# Mutating a nanobody against a cupin domain protein

The target is a cupin domain-containing protein from Gammaproteobacteria, possibly a single domain of it. Its site combines strands and loops, mixing hydrophobic side chains with polar groups and exposed backbone.

Target sequence: APASGYRRRQVGARDPRSGCEMVEVEIPANARLDYPRWGGRPYRQRLWLVEGALRVDYGEQSFHLQRGDRLDFGVDRAVTFATAGQACRYLLV

Starting nanobody: QVQLQESGGGLVQAGGSLRLSCAASGSGSSGGVRTWYRQAPGKQREWVATMFSGGETNYASSVEGRFTLSRDNAKNTVYLQMNSLKPEDTAVYYCNLALLPGEYWGQGTQVTVSS

The predicted pose of the binder on its target:
């Protein structure tokens, strides 16, 4: 069934040595998630849109993702995720 | 370092009200997604309600109409107003903050609803 609310779930076991994990996230329609710039060490995140549509604003750049799209982005700028009339589900590493 | 502190739990009779608070501190804690979960003894943790950055809120069907989220940005605090409480609302309530590089949990606050 389509997502009726926000859901975040770890996918698989966390590697106890590296701490690496993949998360699956569902966002309902008509939501905005603001993430301020990360002040720590820079690193990259990878997103794979599994279902629905998602706008990602990475600083001043905007990406309009559809099912199957992938995006690499950093945490050195503010990031906004937004859904319009369609909920989405994505994986994030 | 991000930290979350829940408060406001307690013992209340059915039909009563409580207001839970989730105060966040630390770099980056003013953004992200703030979510309440609950876990009753012997049961899986269940989603209760989520506050998005734009002010949009979502609620589990079991609490919709009875629970209301609000926030005080100056205190970096999200509140869960719980009205018309029922014994099945008895649980430890946990606040969660999801950021891009991380997920953070409070220690939980006990809510007990007696009949």
């Amino acid at each position: 069934a389509p997502a009726s609310g926000y859901r975040r779930r770890q996918v698989g076991a966390r590697d106890p040595r590296s701490g690496c994990e993949m998360v699956e996230v569902e966002i309902p329609a008509n939501a905005r998630l603001d993430y301020p710039r990360w002040g720590g060490r820079p690193y990259r995140q990878r997103l794979w849109l599994v279902e629905g549509a998602l706008r990602v604003d990475y600083g001043e750049q905007s990406f309009h993702l559809q099912r199957g799209d992938r995006l690499d982005f950093g945490v050195d700028r503010a990031v906004t995720f937004a859904t319009a009339g369609q909920a989405c589900r994505y994986l994030l590493v | 370092q991000v930290q979350l502190q829940e408060s406001g739990g307690g013992l209340v009779q059915a039909g009563g009200s409580l207001r839970l608070s989730c105060a966040a501190s630390g770099s980056g804690s003013s953004g992200g997604v703030r979510t309440w979960y609950r876990q009753a003894p012997g049961k899986q943790r269940e989603w209760v309600a989520t506050m998005f950055s734009g002010g949009e809120t979502n609620y589990a069907s079991s609490v919709e109409g009875r629970f209301t989220l609000s926030r005080d940005n100056a205190k970096n605090t999200v509140y869960l107003q719980m009205n018309s409480l029922k014994p099945e609302d008895t649980a430890v309530y946990y606040c969660n903050l999801a950021l891009l590089p991380g997920e953070y949990w409070g220690q939980g606050t006990q809510v007990t609803v007696s009949s």

Numbering is sequential along each chain, without an antibody scheme. All structures and outcomes here come from computation, not experiment. Each trial mutates the reference, meaning the best nanobody so far.

## Trial 1: Gly28Ser and Val33Ala

Predicted affinity following Gly28Ser and Val33Ala turns out much lower, with no reliable placement of the binder. In CDR1, Gly28 grazes target Pro36, while Val33 rests against target Tyr6 and Leu33. Alanine probably covers that hydrophobic surface less well, though serine may share the blame.

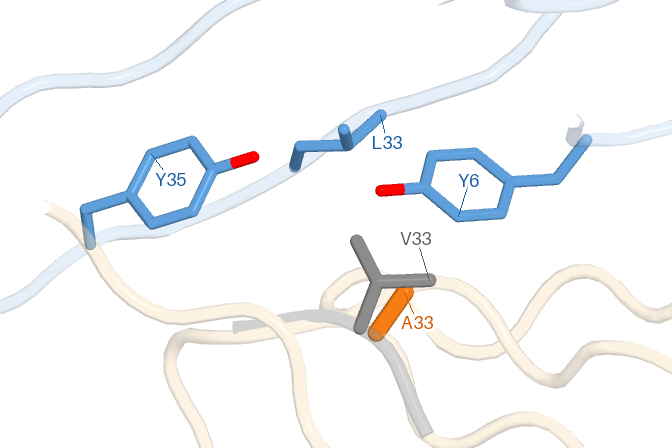
Val33Ala overlaid on the reference pose near target Tyr6, Leu33 and Tyr35, with the old side chain gray, the new one orange and target residues blue. Only one of the repeated predictions is pictured each time, with dashes for its possible hydrogen bonds; some don't hold up in repeat predictions, and the text doesn't count them.

## Trial 2: Thr50Tyr and Leu100Met

In this model, Thr50Tyr with Leu100Met appears to leave the binder far worse at binding, and its position uncertain. Thr50 in CDR2 meets target Tyr6. Leu100 in CDR3 nestles among target Tyr35, Phe73, Val79 and Phe81, which may suit branched leucine better than flexible methionine.

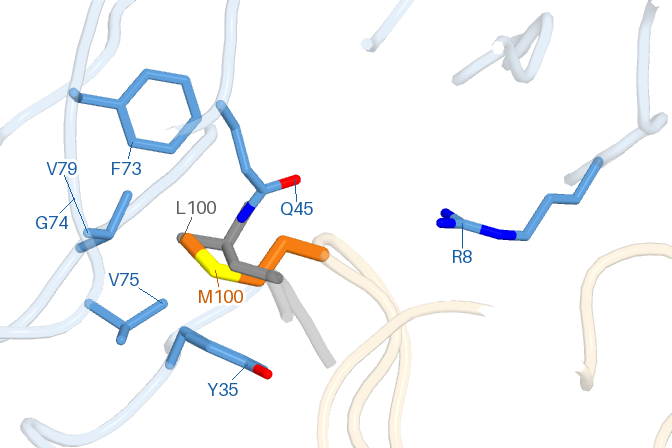
Leu100Met near target Tyr35, Gln45, Phe73 and Val79.

## Trial 3: Thr50Trp and Gly102Pro

Once Thr50Trp and Gly102Pro are in the sequence, expected affinity is higher. Tryptophan keeps threonine's contact with target Tyr6, reaches Ser4 and Pro28, and hydrogen-bonds to the Ser4 backbone. Position 102 still only brushes target Arg8, but proline may stiffen CDR3, where Leu99 gains a backbone hydrogen bond to that arginine. Both mutations enter the reference.

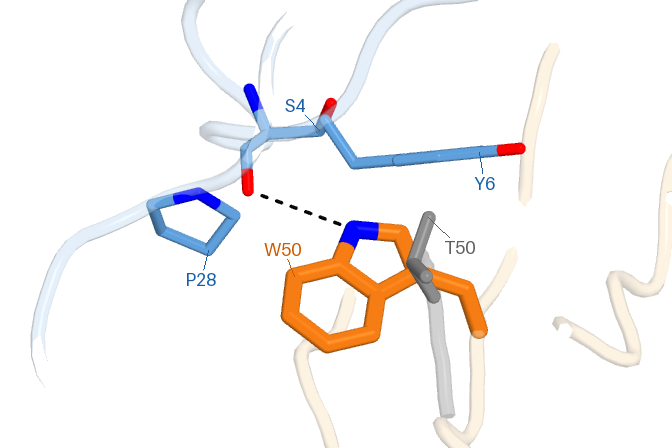
Thr50Trp near target Ser4, Tyr6 and Pro28.

## Trial 4: Trp50Leu and Leu100Phe

If Trp50Leu and Leu100Phe are engineered into this binder, the target is predicted to find it a looser partner. Leu50, lacking the indole ring, loses target Pro28 and the hydrogen bond to Ser4. Phe100 keeps leucine's hydrophobic neighbors but loses the backbone hydrogen bond to target Arg8.

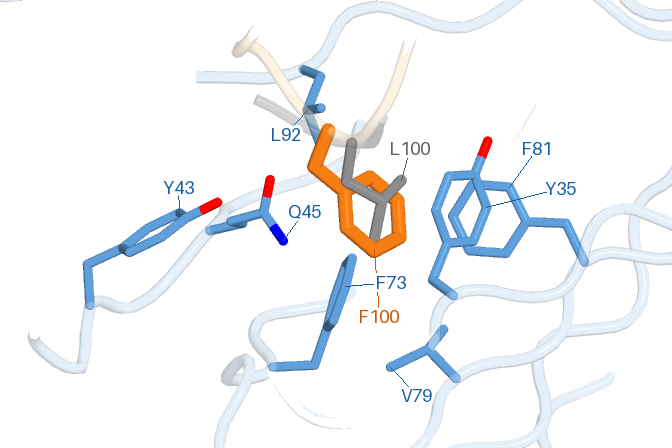
Leu100Phe near target Tyr35, Phe73, Phe81 and Leu92.

## Trial 5: Phe52Leu and Leu100Pro

For the Phe52Leu and Leu100Pro variant, computed binding strength shrinks sharply. In CDR2, Leu52 retains target Tyr6, Pro28 and Leu33 but loses Ile27 and Ala31. Pro100 gives up target Phe73, Val79, Phe81 and Leu92. Both smaller side chains seem to leave hydrophobic surface uncovered.

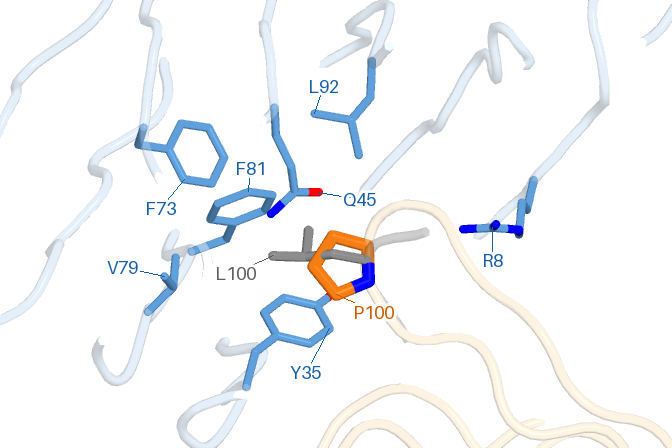
Leu100Pro near target Tyr35, Phe73, Val79, Phe81 and Leu92.

## Trial 6: Phe52Arg and Leu99Val

With Phe52Arg and Leu99Val introduced, predicted affinity falls steeply, and no dependable complex emerges. Arginine brings charge to the hydrophobic patch that Phe52 covers, probably a poor match. Leu99 bonds to target Arg8 through its backbone, so valine's effect is unclear.

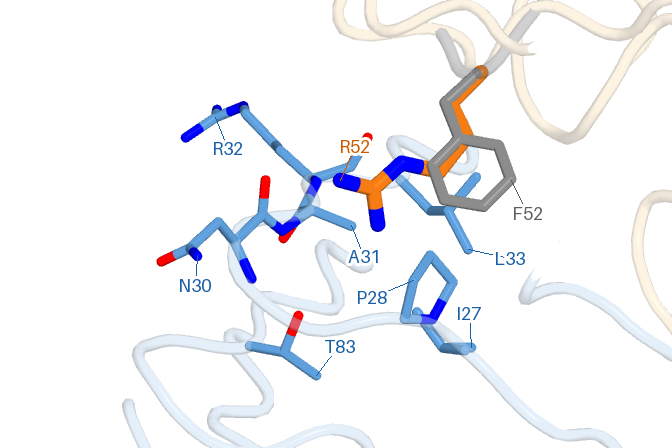
Phe52Arg overlaid on the reference pose near target Ile27, Pro28, Ala31 and Leu33.

## Trial 7: Gly32Met and Ala98Gly

Modelled affinity following Gly32Met and Ala98Gly turns out much lower, without a trustworthy pose. Gly32 pairs backbone to backbone with target Asp34, a close approach that a side chain could obstruct. Glycine at 98 removes the methyl group lying against target Arg8.

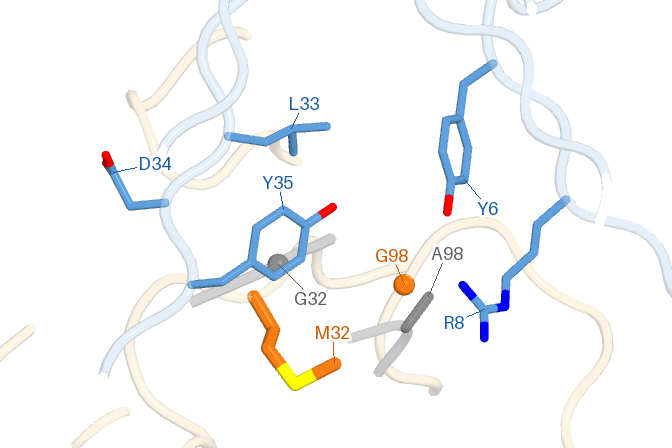
Gly32Met and Ala98Gly overlaid on the reference pose near target Arg8 and Asp34.

## Trial 8: Gly31Arg and Ser53Asn

In this model, Gly31Arg with Ser53Asn appears to weaken binding greatly, leaving the arrangement unresolved. Gly31 skims target Asp34 and Pro36, and Ser53 hydrogen-bonds to the Asp34 backbone. Either larger replacement might crowd this stretch.

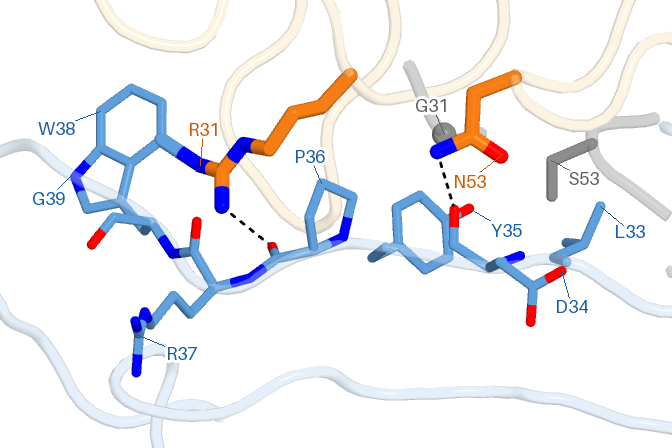
Gly31Arg and Ser53Asn near target Asp34, Tyr35 and Pro36.

## Trial 9: Ser53Lys and Pro101Ile

Once Ser53Lys and Pro101Ile are in the sequence, expected affinity is far lower, and the binder cannot be placed with confidence. Long lysine may be unable to reproduce serine's bond to the target Asp34 backbone. Isoleucine replaces a CDR3 proline lying against target Tyr43 and Gln45.

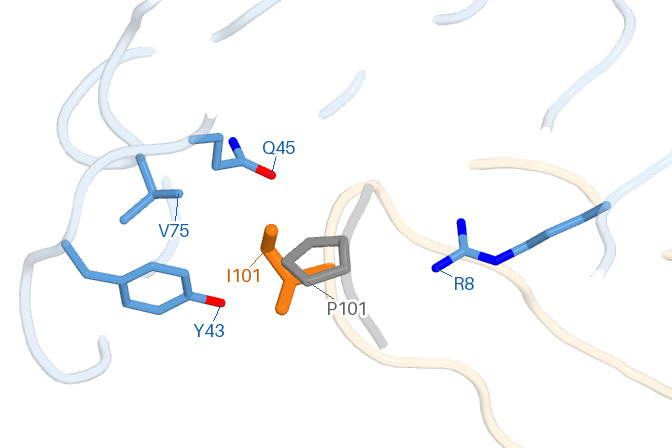
Pro101Ile near target Arg8, Tyr43 and Gln45.

## Trial 10: Glu56Gln and Pro101Ile

With Glu56Gln and Pro101Ile engineered in, the target is predicted to find the binder a tighter partner. Position 56 in CDR2 sheds its charge and still touches target Ala31. Ile101 keeps the backbone bond to target Arg8 and contact with Gln45, but loses Tyr43. Binder Ser53 gains another hydrogen bond to target Asp34.

These contacts do not reveal which mutation helps, but isoleucine's tolerance here points to Ser53Lys as the likely problem in trial 9. Both Gln56 and Ile101 join the reference.

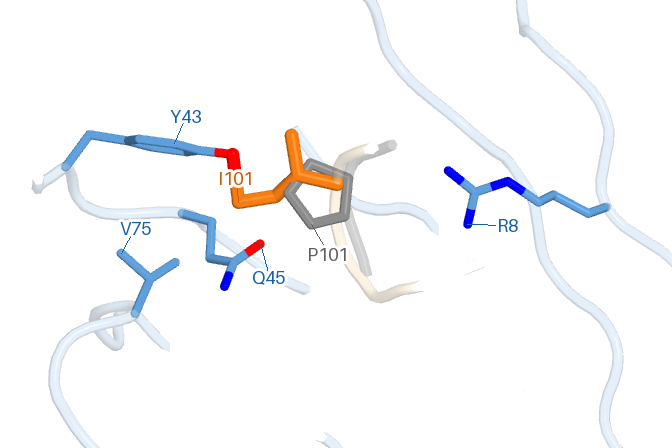
Pro101Ile near target Arg8, Tyr43, Gln45 and Val75.

## Trial 11: Ser27Thr and Phe52Tyr

For the Ser27Thr and Phe52Tyr variant, computed binding strength drops sharply, with no credible pose. Ser27 in CDR1 hydrogen-bonds to the target Gly39 backbone. Threonine's extra methyl could disturb that bond, or tyrosine's hydroxyl could fit poorly in the hydrophobic surroundings of position 52.

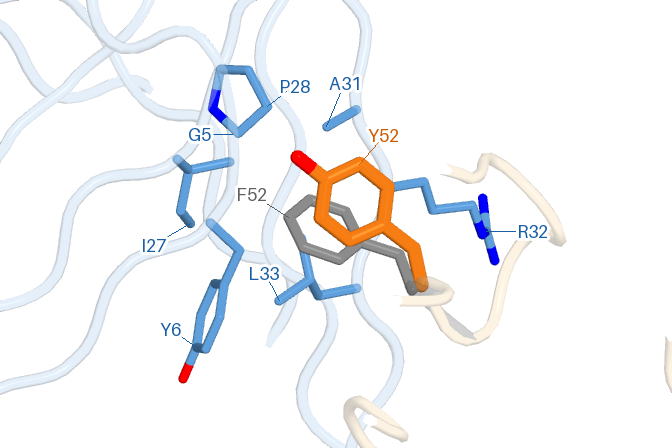
Phe52Tyr near target Tyr6, Ile27, Pro28, Ala31 and Leu33.

## Trial 12: Gly28Val and Gly32Ile

With Gly28Val and Gly32Ile introduced, predicted affinity plunges, and the binder's placement is unreliable. Gly28 lies lightly against target Pro36 and Arg37, while Gly32 pairs with target Asp34. Branched side chains restrict the backbone and may prevent CDR1 from following this surface.

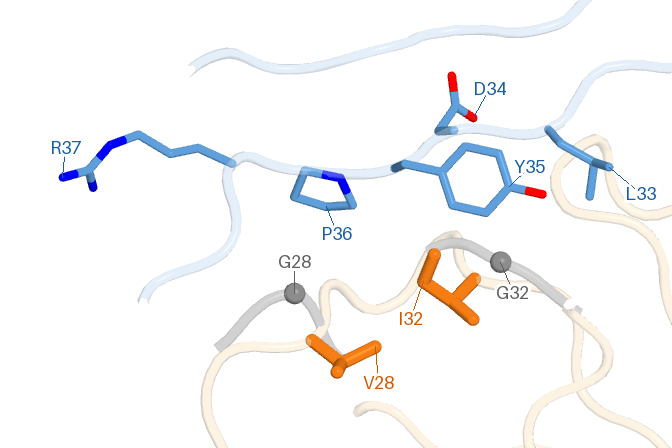
Gly28Val and Gly32Ile overlaid on the reference pose near target Asp34, Pro36 and Arg37.

## Trial 13: Trp50Thr and Gln56Glu

Modelled affinity following Trp50Thr and Gln56Glu, both reversions, turns out lower. Threonine only grazes target Ser4, where tryptophan covers Ser4 and Tyr6. Glu56 keeps target Ala31, and binder Ser53 trades a hydrogen bond to target Asp34 for other contacts. Losing the large ring is a plausible, unisolated cause.

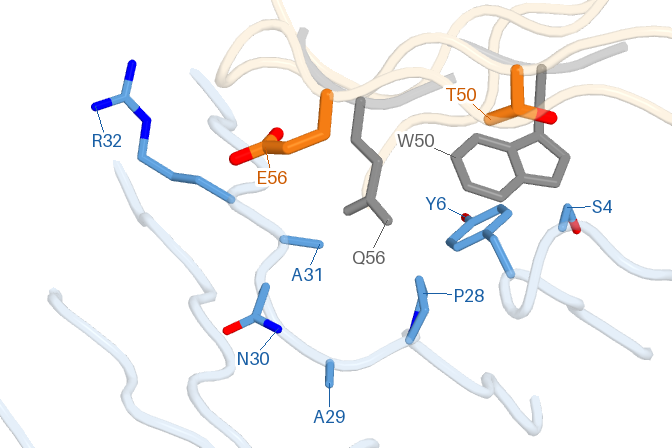
Trp50Thr and Gln56Glu near target Ser4, Tyr6 and Ala31.

## Trial 14: Gly31Ser and Gly32Gln

In this model, Gly31Ser with Gly32Gln appears to leave the binder much worse at binding, with no settled pose. These glycines run alongside target Asp34. Polar replacements fare poorly, like the earlier hydrophobic ones at 32, suggesting a need for space or backbone freedom.

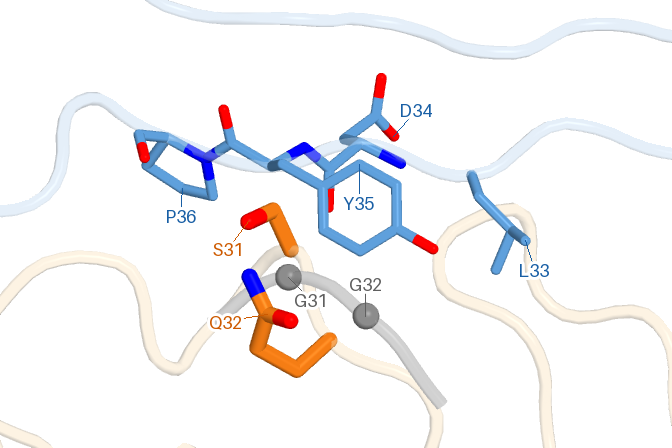
Gly31Ser and Gly32Gln overlaid on the reference pose near target Asp34 and Pro36.

## Trial 15: Phe52Met and Ser53Lys

Once Phe52Met and Ser53Lys are in the sequence, expected affinity is far lower. Methionine loses target Ile27 and Ala31. Lysine, despite its opposite charge, hardly reaches target Asp34 and forfeits serine's hydrogen bonds. Binder Gly54 also loses its backbone pairing with target Arg32.

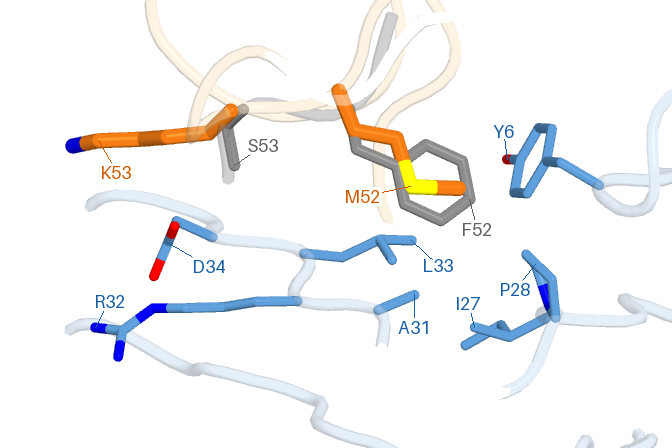
Phe52Met and Ser53Lys near target Ile27, Ala31, Arg32 and Asp34.

## Trial 16: Gly28Arg and Phe52Ile

If Gly28Arg and Phe52Ile are engineered in, the target is predicted to find the binder a looser partner. Arg28 settles against target Pro36, Arg37 and Trp38, hydrogen-bonding to the Trp38 backbone. However, Ile52 loses target Ile27 and Pro28, and binder Ser27 and Ser53 each lose a hydrogen bond. These losses apparently outweigh arginine's gains.

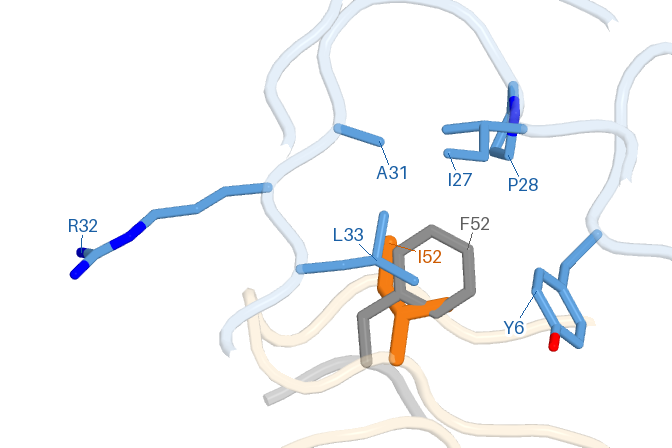
Phe52Ile near target Tyr6, Ile27, Pro28, Ala31 and Leu33.

## The final design and what the target wants

The best design comes from trial 10 and carries Thr50Trp, Glu56Gln, Pro101Ile and Gly102Pro. It is predicted to bind far better than the start, with a moderately confident interface.

Final sequence: QVQLQESGGGLVQAGGSLRLSCAASGSGSSGGVRTWYRQAPGKQREWVAWMFSGGQTNYASSVEGRFTLSRDNAKNTVYLQMNSLKPEDTAVYYCNLALLIPEYWGQGTQVTVSS

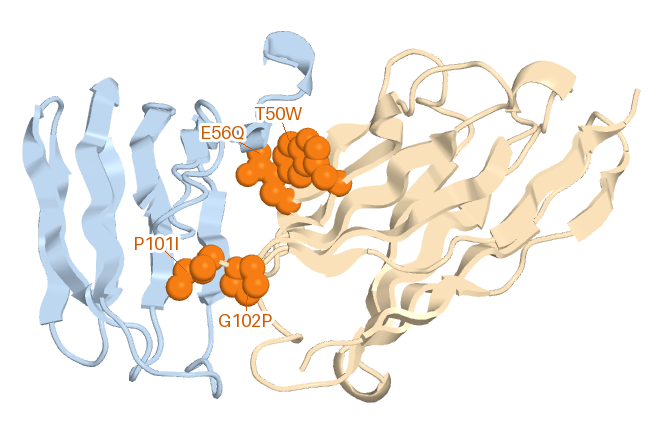
The final complex, with the target pale blue, the binder pale orange and side chains that differ from the start as orange spheres.

Every mutation was tested with a partner, so individual preferences remain inferences. The predictions favor hydrophobic side chains of particular shapes: Trp50 over target Ser4 and Tyr6, Phe52 across target Tyr6, Ile27, Pro28, Ala31 and Leu33, with Val33 alongside, and Leu100 among target Tyr35, Phe73, Phe81 and Leu92.

They also favor small residues where hydrogen bonds form: Gly32 and Ser53 at target Asp34, and Ser27 at target Gly39. The CDR3 backbone from 99 to 101 holds target Arg8, while Gln56, Ile101 and Pro102 are compatible with the best predicted binding.

The predictions argue against adding side chains at binder positions 31 and 32, enlarging Ser53, shrinking Trp50, or replacing Phe52 or Leu100, even with chemically similar residues.